# Mutating a minibinder against a Klebsiella fimbrial usher

The target is a putative fimbrial usher from Klebsiella pneumoniae, possibly a single domain of it. Its binding site spans strands and loops, combining hydrophobic side chains, exposed backbone and several charges.

Target sequence: MSNFWGAVHPTRGAIVRAEYKTAIGHRVLMTLTRPGGKPVPFGAMASLLKSEENASIVGDGGEVLLSGLPQKGTLQVKWGNGQGQETTCRADYIAHKSAGASGLWNATSVCQ

Starting 64-residue minibinder: MEIYELKQGKRTIRLRKVIKKGKTKYTVIAAFDKNGKELEDYAKNFPGQLLKIDEEFYGIRKIQ

Backbone model:
């Protein structure tokens, strides 16, 4: 369980009660492929390697929007076949701003 | 309960909203193909996983 930081502070900053320990991150539209060029399958779960707090579902074409991400990092991606077997892979990414004013970032990565 | 859906390509994913520590998360209940037929055992790929889904981007809507 998290150490909730909202109880008391010695005025080390006016906003300690509202402080969140997660980095302020980016909305990154990932396109994830597997070795050989096939997309990561629909329905896979993608998250940062060390944290599932921002996990989301990979859609068609290997696309998934993840929020709260650093500009670069490593994802863990996993999916099953509904019969107890699970496949995982890891994808290193570097996100780039998309053209436009959406505030959206893009990355393409191979998940292996 | 509170049931939501989103579309991913030709498929629909059915979700249940969960509030955890003031944050909105989702669990997967089911998925359906383009014809509305339930994909067998799809939810078993997400045993108890809480997902953060960008509601604006995916256009999640409450249903039933």
């Amino acid at each position: 369980m998290s150490n909730f930081w909202g109880a008391v502070h010695p005025t080390r900053g006016a906003i300690v009660r509202a402080e969140y320990k997660t980095a302020i991150g980016h909305r990154v539209l990932m396109t994830l492929t597997r070795p050989g060029g096939k997309p990561v399958p629909f329905g896979a779960m993608a998250s940062l390697l060390k944290s599932e707090e921002n996990a989301s579902i990979v859609g068609d074409g290997g696309e998934v929007l993840l929020s709260g991400l650093p500009q670069k990092g490593t994802l863990q991606v996993k999916w099953g076949n509904g019969q107890g077997q699970e496949t995982t892979c890891r994808a290193d990414y570097i996100a780039h701003k998309s053209a436009g004013a959406s505030g959206l970032w893009n990355a393409t990565s191979v998940c292996q | 309960m509170e049931i939501y859906e989103l579309k991913q390509g030709k498929r629909t994913i059915r979700l249940r909203k969960v509030i955890k520590k003031g944050k909105t998360k989702y669990t997967v209940i089911a998925a359906f193909d383009k014809n509305g037929k339930e994909l067998e055992d799809y939810a078993k790929n997400f045993p108890g996983q809480l997902l953060k889904i960008d509601e604006e981007f995916y256009g999640i809507r409450k249903i039933q």

All structures and binding outcomes here are computed predictions, not laboratory measurements. Each mutant is made from, and compared with, the baseline, meaning the best design so far.

## Phe57 to Asn

Binder loop residue Phe57 rests against the target's Leu29 and Leu65. How does Phe57 to Asn look for binding?

Result: Poor; predicted binding deteriorates. The mutant has no reliable placement on the target, probably because a small polar amide cannot cover two leucines as the ring does. Phe57 stays.

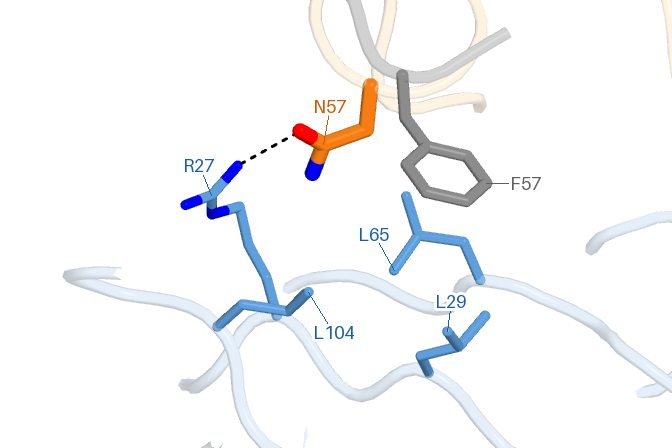
Phe57 to Asn near target Arg27, Leu29 and Leu65, with the old side chain gray, the new one orange and target residues blue. Throughout, dashed lines are the polar contacts of just the one model drawn; the text goes by what most predictions agree on, which may be fewer bonds.

## Asn45 to Asp

Asn45, in the binder's helix, grazes target Gly80, Asn81 and Gly82. Is binding better after Asn45 to Asp, or not?

Result: Not better; predicted binding is about the same. Asp45 meets target Gly80 and hydrogen-bonds to the backbone of target Gly82, which binder Asp41 now touches too. These contacts bring no evident advantage, so Asn45 stays.

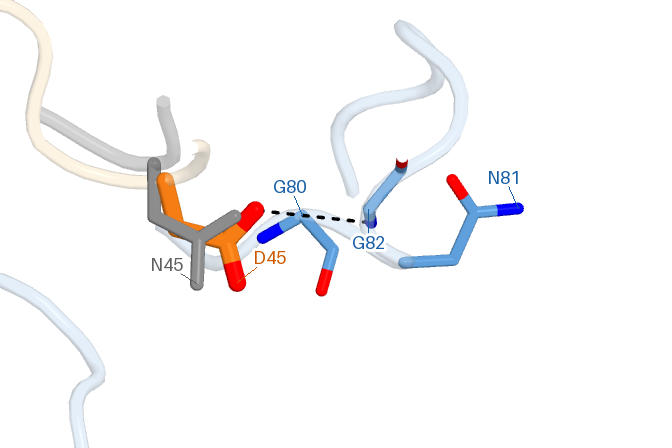
Asn45 to Asp beside target Gly80, Asn81 and Gly82.

## Tyr42 to Val

The binder's helical Tyr42 lies against target Phe42 and Gly43. Should Tyr42 to Val be a priority when choosing binders to make?

Result: Yes, prioritize it; predicted binding rises sharply. Valine touches the same residues, so the contacts alone do not explain the gain. Its compact hydrophobic shape may fit better than the bulky ring. Val42 joins the baseline.

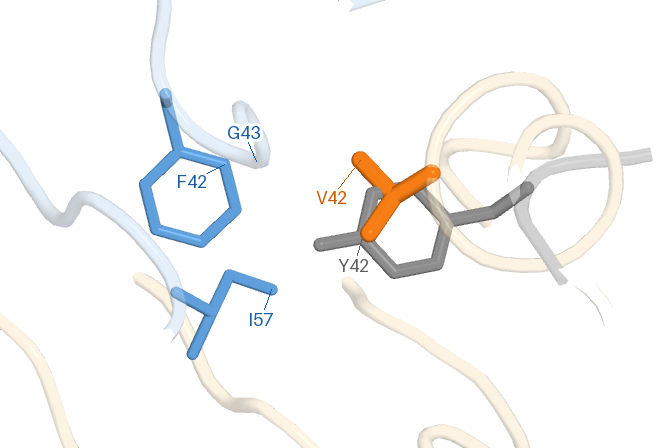
Tyr42 to Val with target Phe42, Gly43 and Ile57.

## Leu39 to Val

Leu39, in a binder loop, also touches target Phe42. What is the effect of Leu39 to Val on binding?

Result: Unfavourable: modelled binding suffers greatly. Valine makes no consistent contact with the target and seems too short to reach the ring. Leu39 is kept.

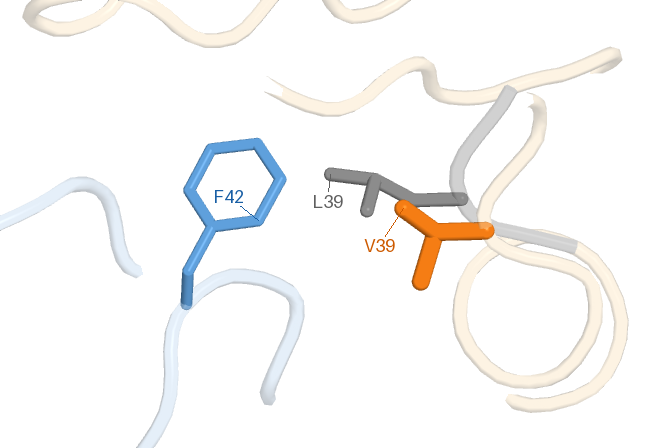
Leu39 to Val with target Phe42.

## Asn45 to Gln

In this baseline, binder Asn45 sits against target Gly80 and hydrogen-bonds to its backbone. How does Asn45 to Gln look for binding?

Result: Unremarkable, with predicted binding essentially unchanged. Gln45 bonds to the backbones of target Gly43 and Gly80, while the backbones of binder Lys10 and Lys52 gain bonds to target Asp60 and Ser56, respectively. Either amide appears to suit this arrangement, and Asn45 remains.

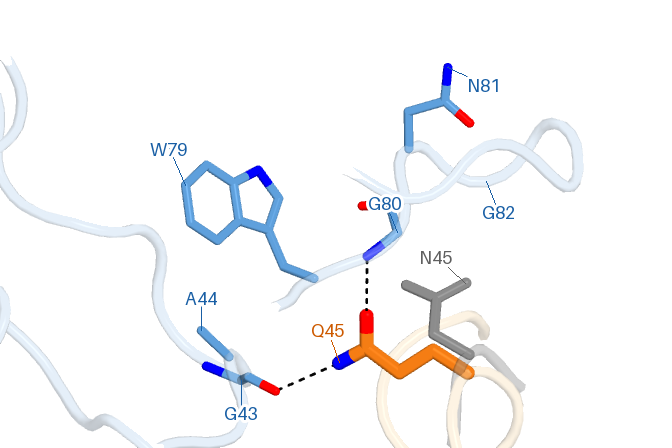
Asn45 to Gln among target Gly43, Trp79 and Gly80.

## Asp41 to Arg

Asp41, on the binder's helix, only brushes target Asn81 and Gly82. Is binding better after Asp41 to Arg?

Result: Not better; computed binding is about level. Arginine hydrogen-bonds to the backbone of target Phe42. Tolerance of a reversed charge suggests a peripheral position. The baseline keeps Asp41.

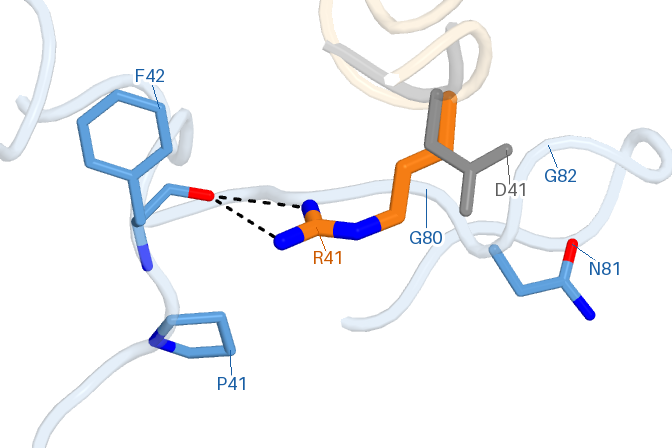
Asp41 to Arg near target Phe42, Asn81 and Gly82.

## Phe57 to Tyr

The ring of binder Phe57 covers target Leu29 and Leu65. Does Phe57 to Tyr deserve priority?

Result: Not particularly; predicted binding is much the same. Tyrosine covers both leucines too. Together with the asparagine mutant, this suggests that the ring matters and the hydroxyl adds little. Phe57 is retained.

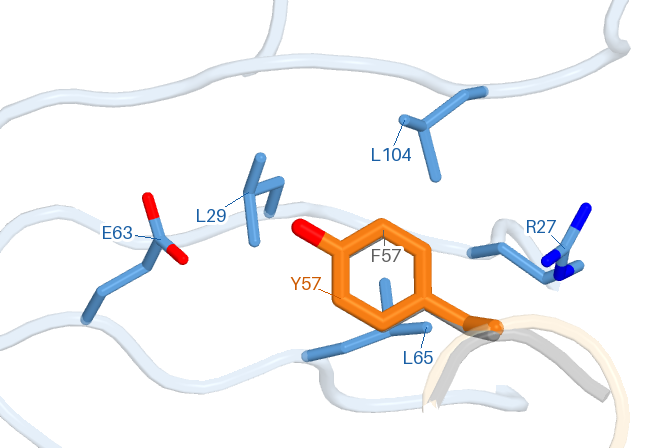
Phe57 to Tyr with target Arg27, Leu29 and Leu65.

## Phe46 to Asp

Binder loop residue Phe46 makes only glancing contact with target Gly43, Met45 and Lys78. How does Phe46 to Asp affect binding?

Result: Unfavourably: predicted binding suffers badly. Aspartate still skims target Met45 and Lys78, and binder Lys44 reaches target Gly82, but binder Gln8 loses target Phe42. These shifts hardly explain so large a drop; perhaps the ring supports the binder's own packing, or a charge is costly here. Phe46 stays.

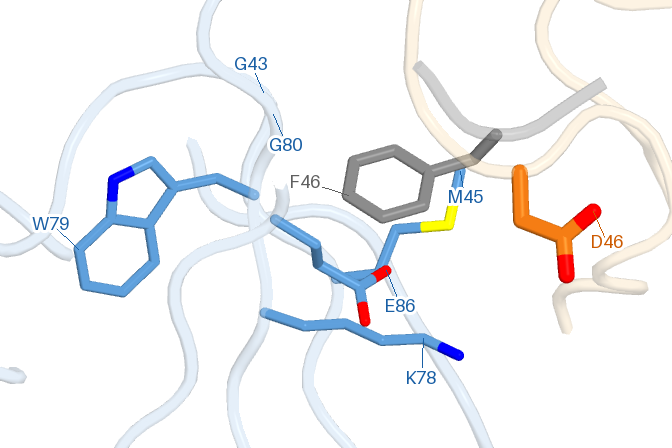
Phe46 to Asp near target Gly43, Met45 and Lys78.

## Asp54 to Gly

From a binder loop, Asp54 forms a salt bridge with target Arg27 and touches target Leu65. How does Asp54 to Gly look for binding?

Result: Very poor; predicted binding deteriorates steeply, and no dependable bound arrangement emerges. Glycine removes the charge pair and may also loosen the loop. Asp54 is kept.

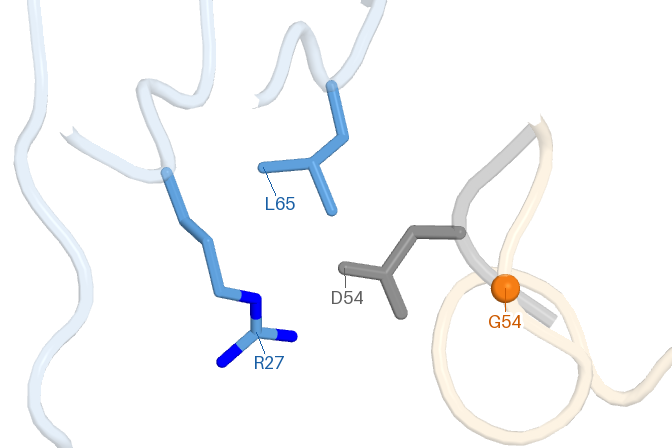
Asp54 to Gly, overlaid on the baseline's pose, with target Arg27 and Leu65.

## Arg11 to Ala

Arg11, on the binder's second strand, lies against target Phe42 and forms a salt bridge with target Asp60. Is binding better after Arg11 to Ala, or not?

Result: No, it is predicted to be far worse, and the mutant's position is uncertain. A methyl group offers no charge and probably cannot reach the ring. Arg11 remains.

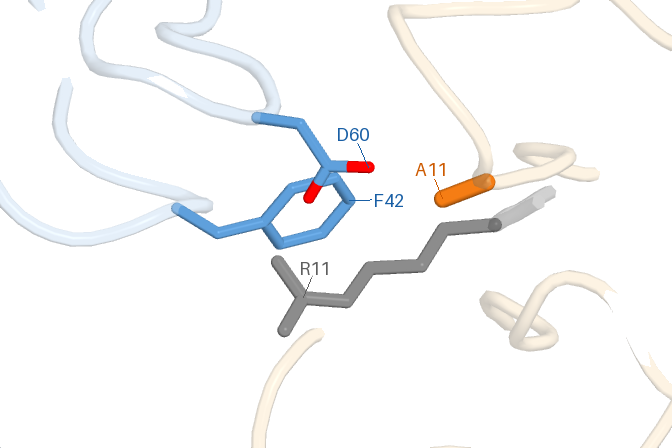
Arg11 to Ala with target Phe42 and Asp60.

## Val42 to Ala

Val42 sets the binder's helix against target Phe42 and Gly43. Should Val42 to Ala be prioritized?

Result: No, deprioritize it; expected binding falls heavily, with no convincing docked structure. Since tyrosine and alanine both trail valine, the position seems to need an intermediate size. Val42 stays.

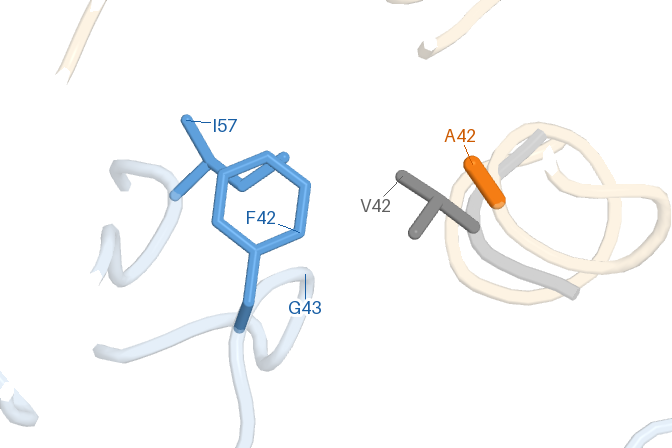
Val42 to Ala beside target Phe42, Gly43 and Ile57.

## Leu51 to His

Binder loop residue Leu51 nestles against target Ala55, Ser56 and Ile57. What does Leu51 to His do to binding?

Result: The effect is strongly unfavourable: modelled binding suffers, and the mutant cannot be placed reliably. A flat, polar imidazole likely matches this largely nonpolar patch poorly. Leu51 is retained.

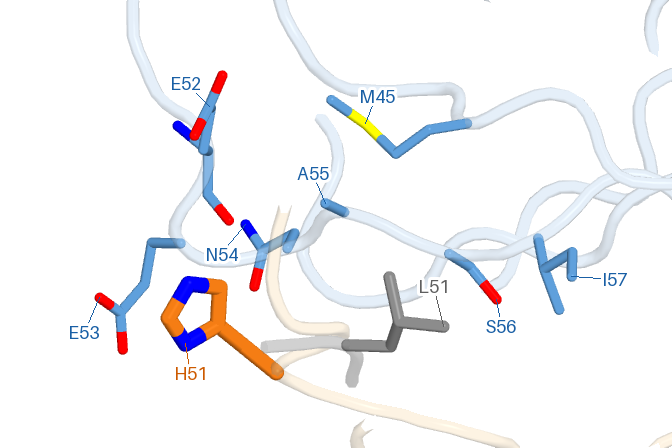
Leu51 to His, overlaid on the baseline's pose, near target Ala55, Ser56 and Ile57.

## Arg11 to Trp

Binder Arg11 engages both the ring of target Phe42 and the charge of target Asp60. How does Arg11 to Trp look for binding?

Result: Very poor; predicted binding deteriorates greatly, leaving the complex ill defined. Neither a small side chain nor a large aromatic one replaces arginine, which suggests that its charge and flexible reach matter. Arg11 stays.

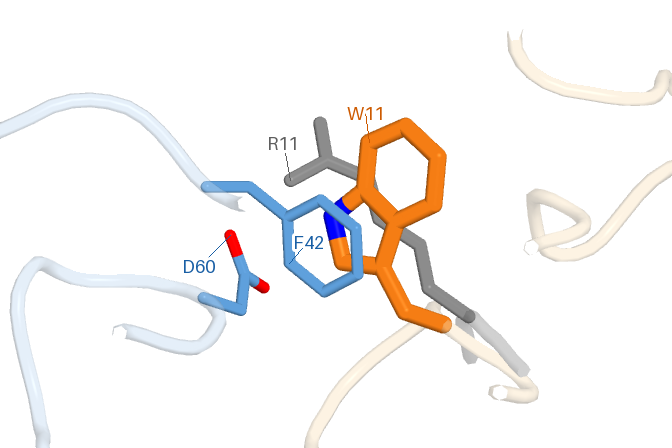
Arg11 to Trp with target Phe42 and Asp60.

## Lys25 to Gly

Lys25, on the binder's third strand, holds target Glu53 through a salt bridge and a hydrogen bond to its backbone. Is binding better after Lys25 to Gly?

Result: No, the prediction is worse. Glycine has no lasting contact with the target, and binder Leu51 loses touch with target Ser56. The missing charge pair is a likely cause, though glycine may also weaken the strand. Lys25 is kept.

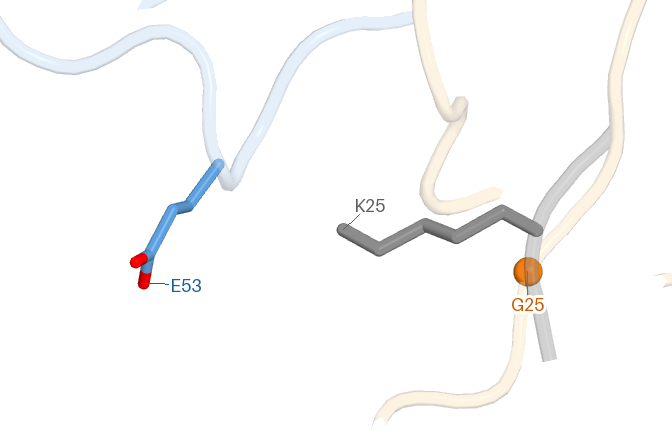
Lys25 to Gly with target Glu53.

## Gln49 to Lys

Gln49, in a binder loop, leans on target Met45. Should Gln49 to Lys be high on the list to make?

Result: Yes, prioritize it; predicted binding rises greatly. Lysine keeps that contact and adds a salt bridge with target Glu52, a plausible source of the gain. Binder Gln8 also gains a hydrogen bond to the backbone of target Asp60, and binder Ala31 meets target Phe42. Lys49 joins Val42 in the baseline.

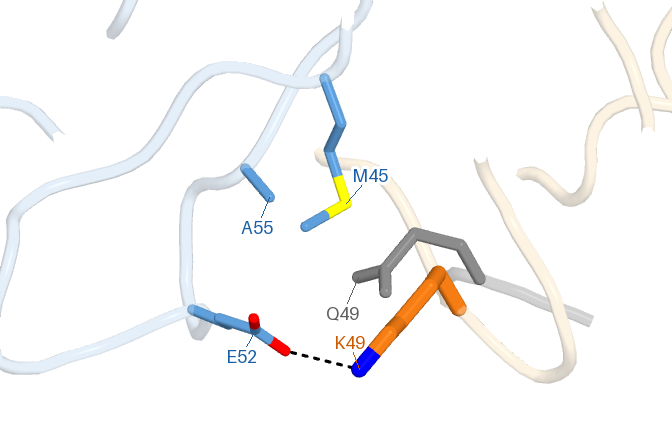
Gln49 to Lys near target Met45, Glu52 and Ala55.

## Asn45 to Gln alongside Lys49

Binder Asn45 now hydrogen-bonds to the backbones of target Gly43 and Gly80 and touches target Trp79. What is the effect of Asn45 to Gln in this setting?

Result: Unfavourable: predicted binding suffers severely. Glutamine keeps target Trp79 and Gly80 but loses the bond to Gly43, and binder Ala31 parts from target Phe42. The extra methylene, tolerated earlier, may disturb a fit in which asparagine already reaches both glycines. Asn45 remains.

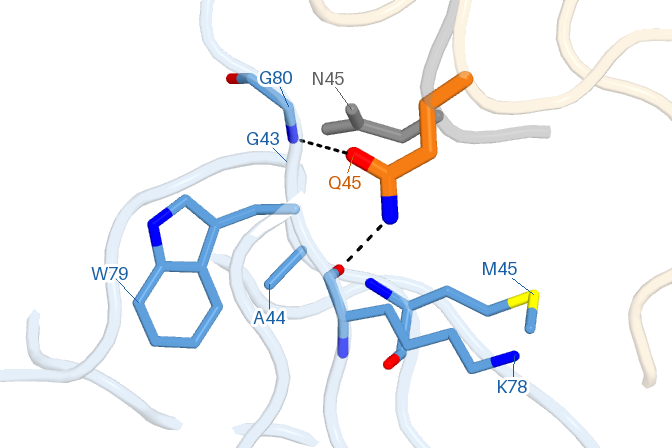
Asn45 to Gln with target Gly43, Trp79 and Gly80.

## What does this target want from a binder?

The best design carries Tyr42 to Val and Gln49 to Lys, and is predicted to bind far better than the start.

Final sequence: MEIYELKQGKRTIRLRKVIKKGKTKYTVIAAFDKNGKELEDVAKNFPGKLLKIDEEFYGIRKIQ

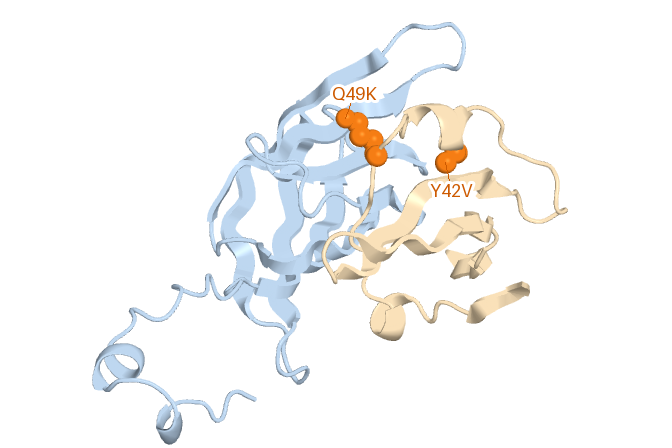
The whole final complex, with the target pale blue, the binder pale orange and the changed side chains, Val42 and Lys49, as orange spheres.

The predictions favor well-fitted hydrophobic side chains. Around target Phe42, they prefer valine at binder position 42 and the reach of leucine at 39. They also favor binder Leu51 against target Ala55 and Ile57, phenylalanine at binder position 46, and phenylalanine or tyrosine at binder position 57 over target Leu29 and Leu65.

They favor complementary charges as well: binder Arg11 with target Asp60, binder Lys25 with target Glu53, binder Lys49 with target Glu52, and binder Asp54 with target Arg27. Binder position 41 accepts either charge where tested, while position 45 prefers asparagine to glutamine once Lys49 is present.

On the binder, the predictions argue against removing those salt bridges, putting strongly polar residues at 46, 51 or 57, shortening Leu39, or making position 42 as large as tyrosine or as small as alanine. Extra hydrogen bonds alone do not ensure better predicted binding, and a mutation tolerated in one baseline needs checking again in the next.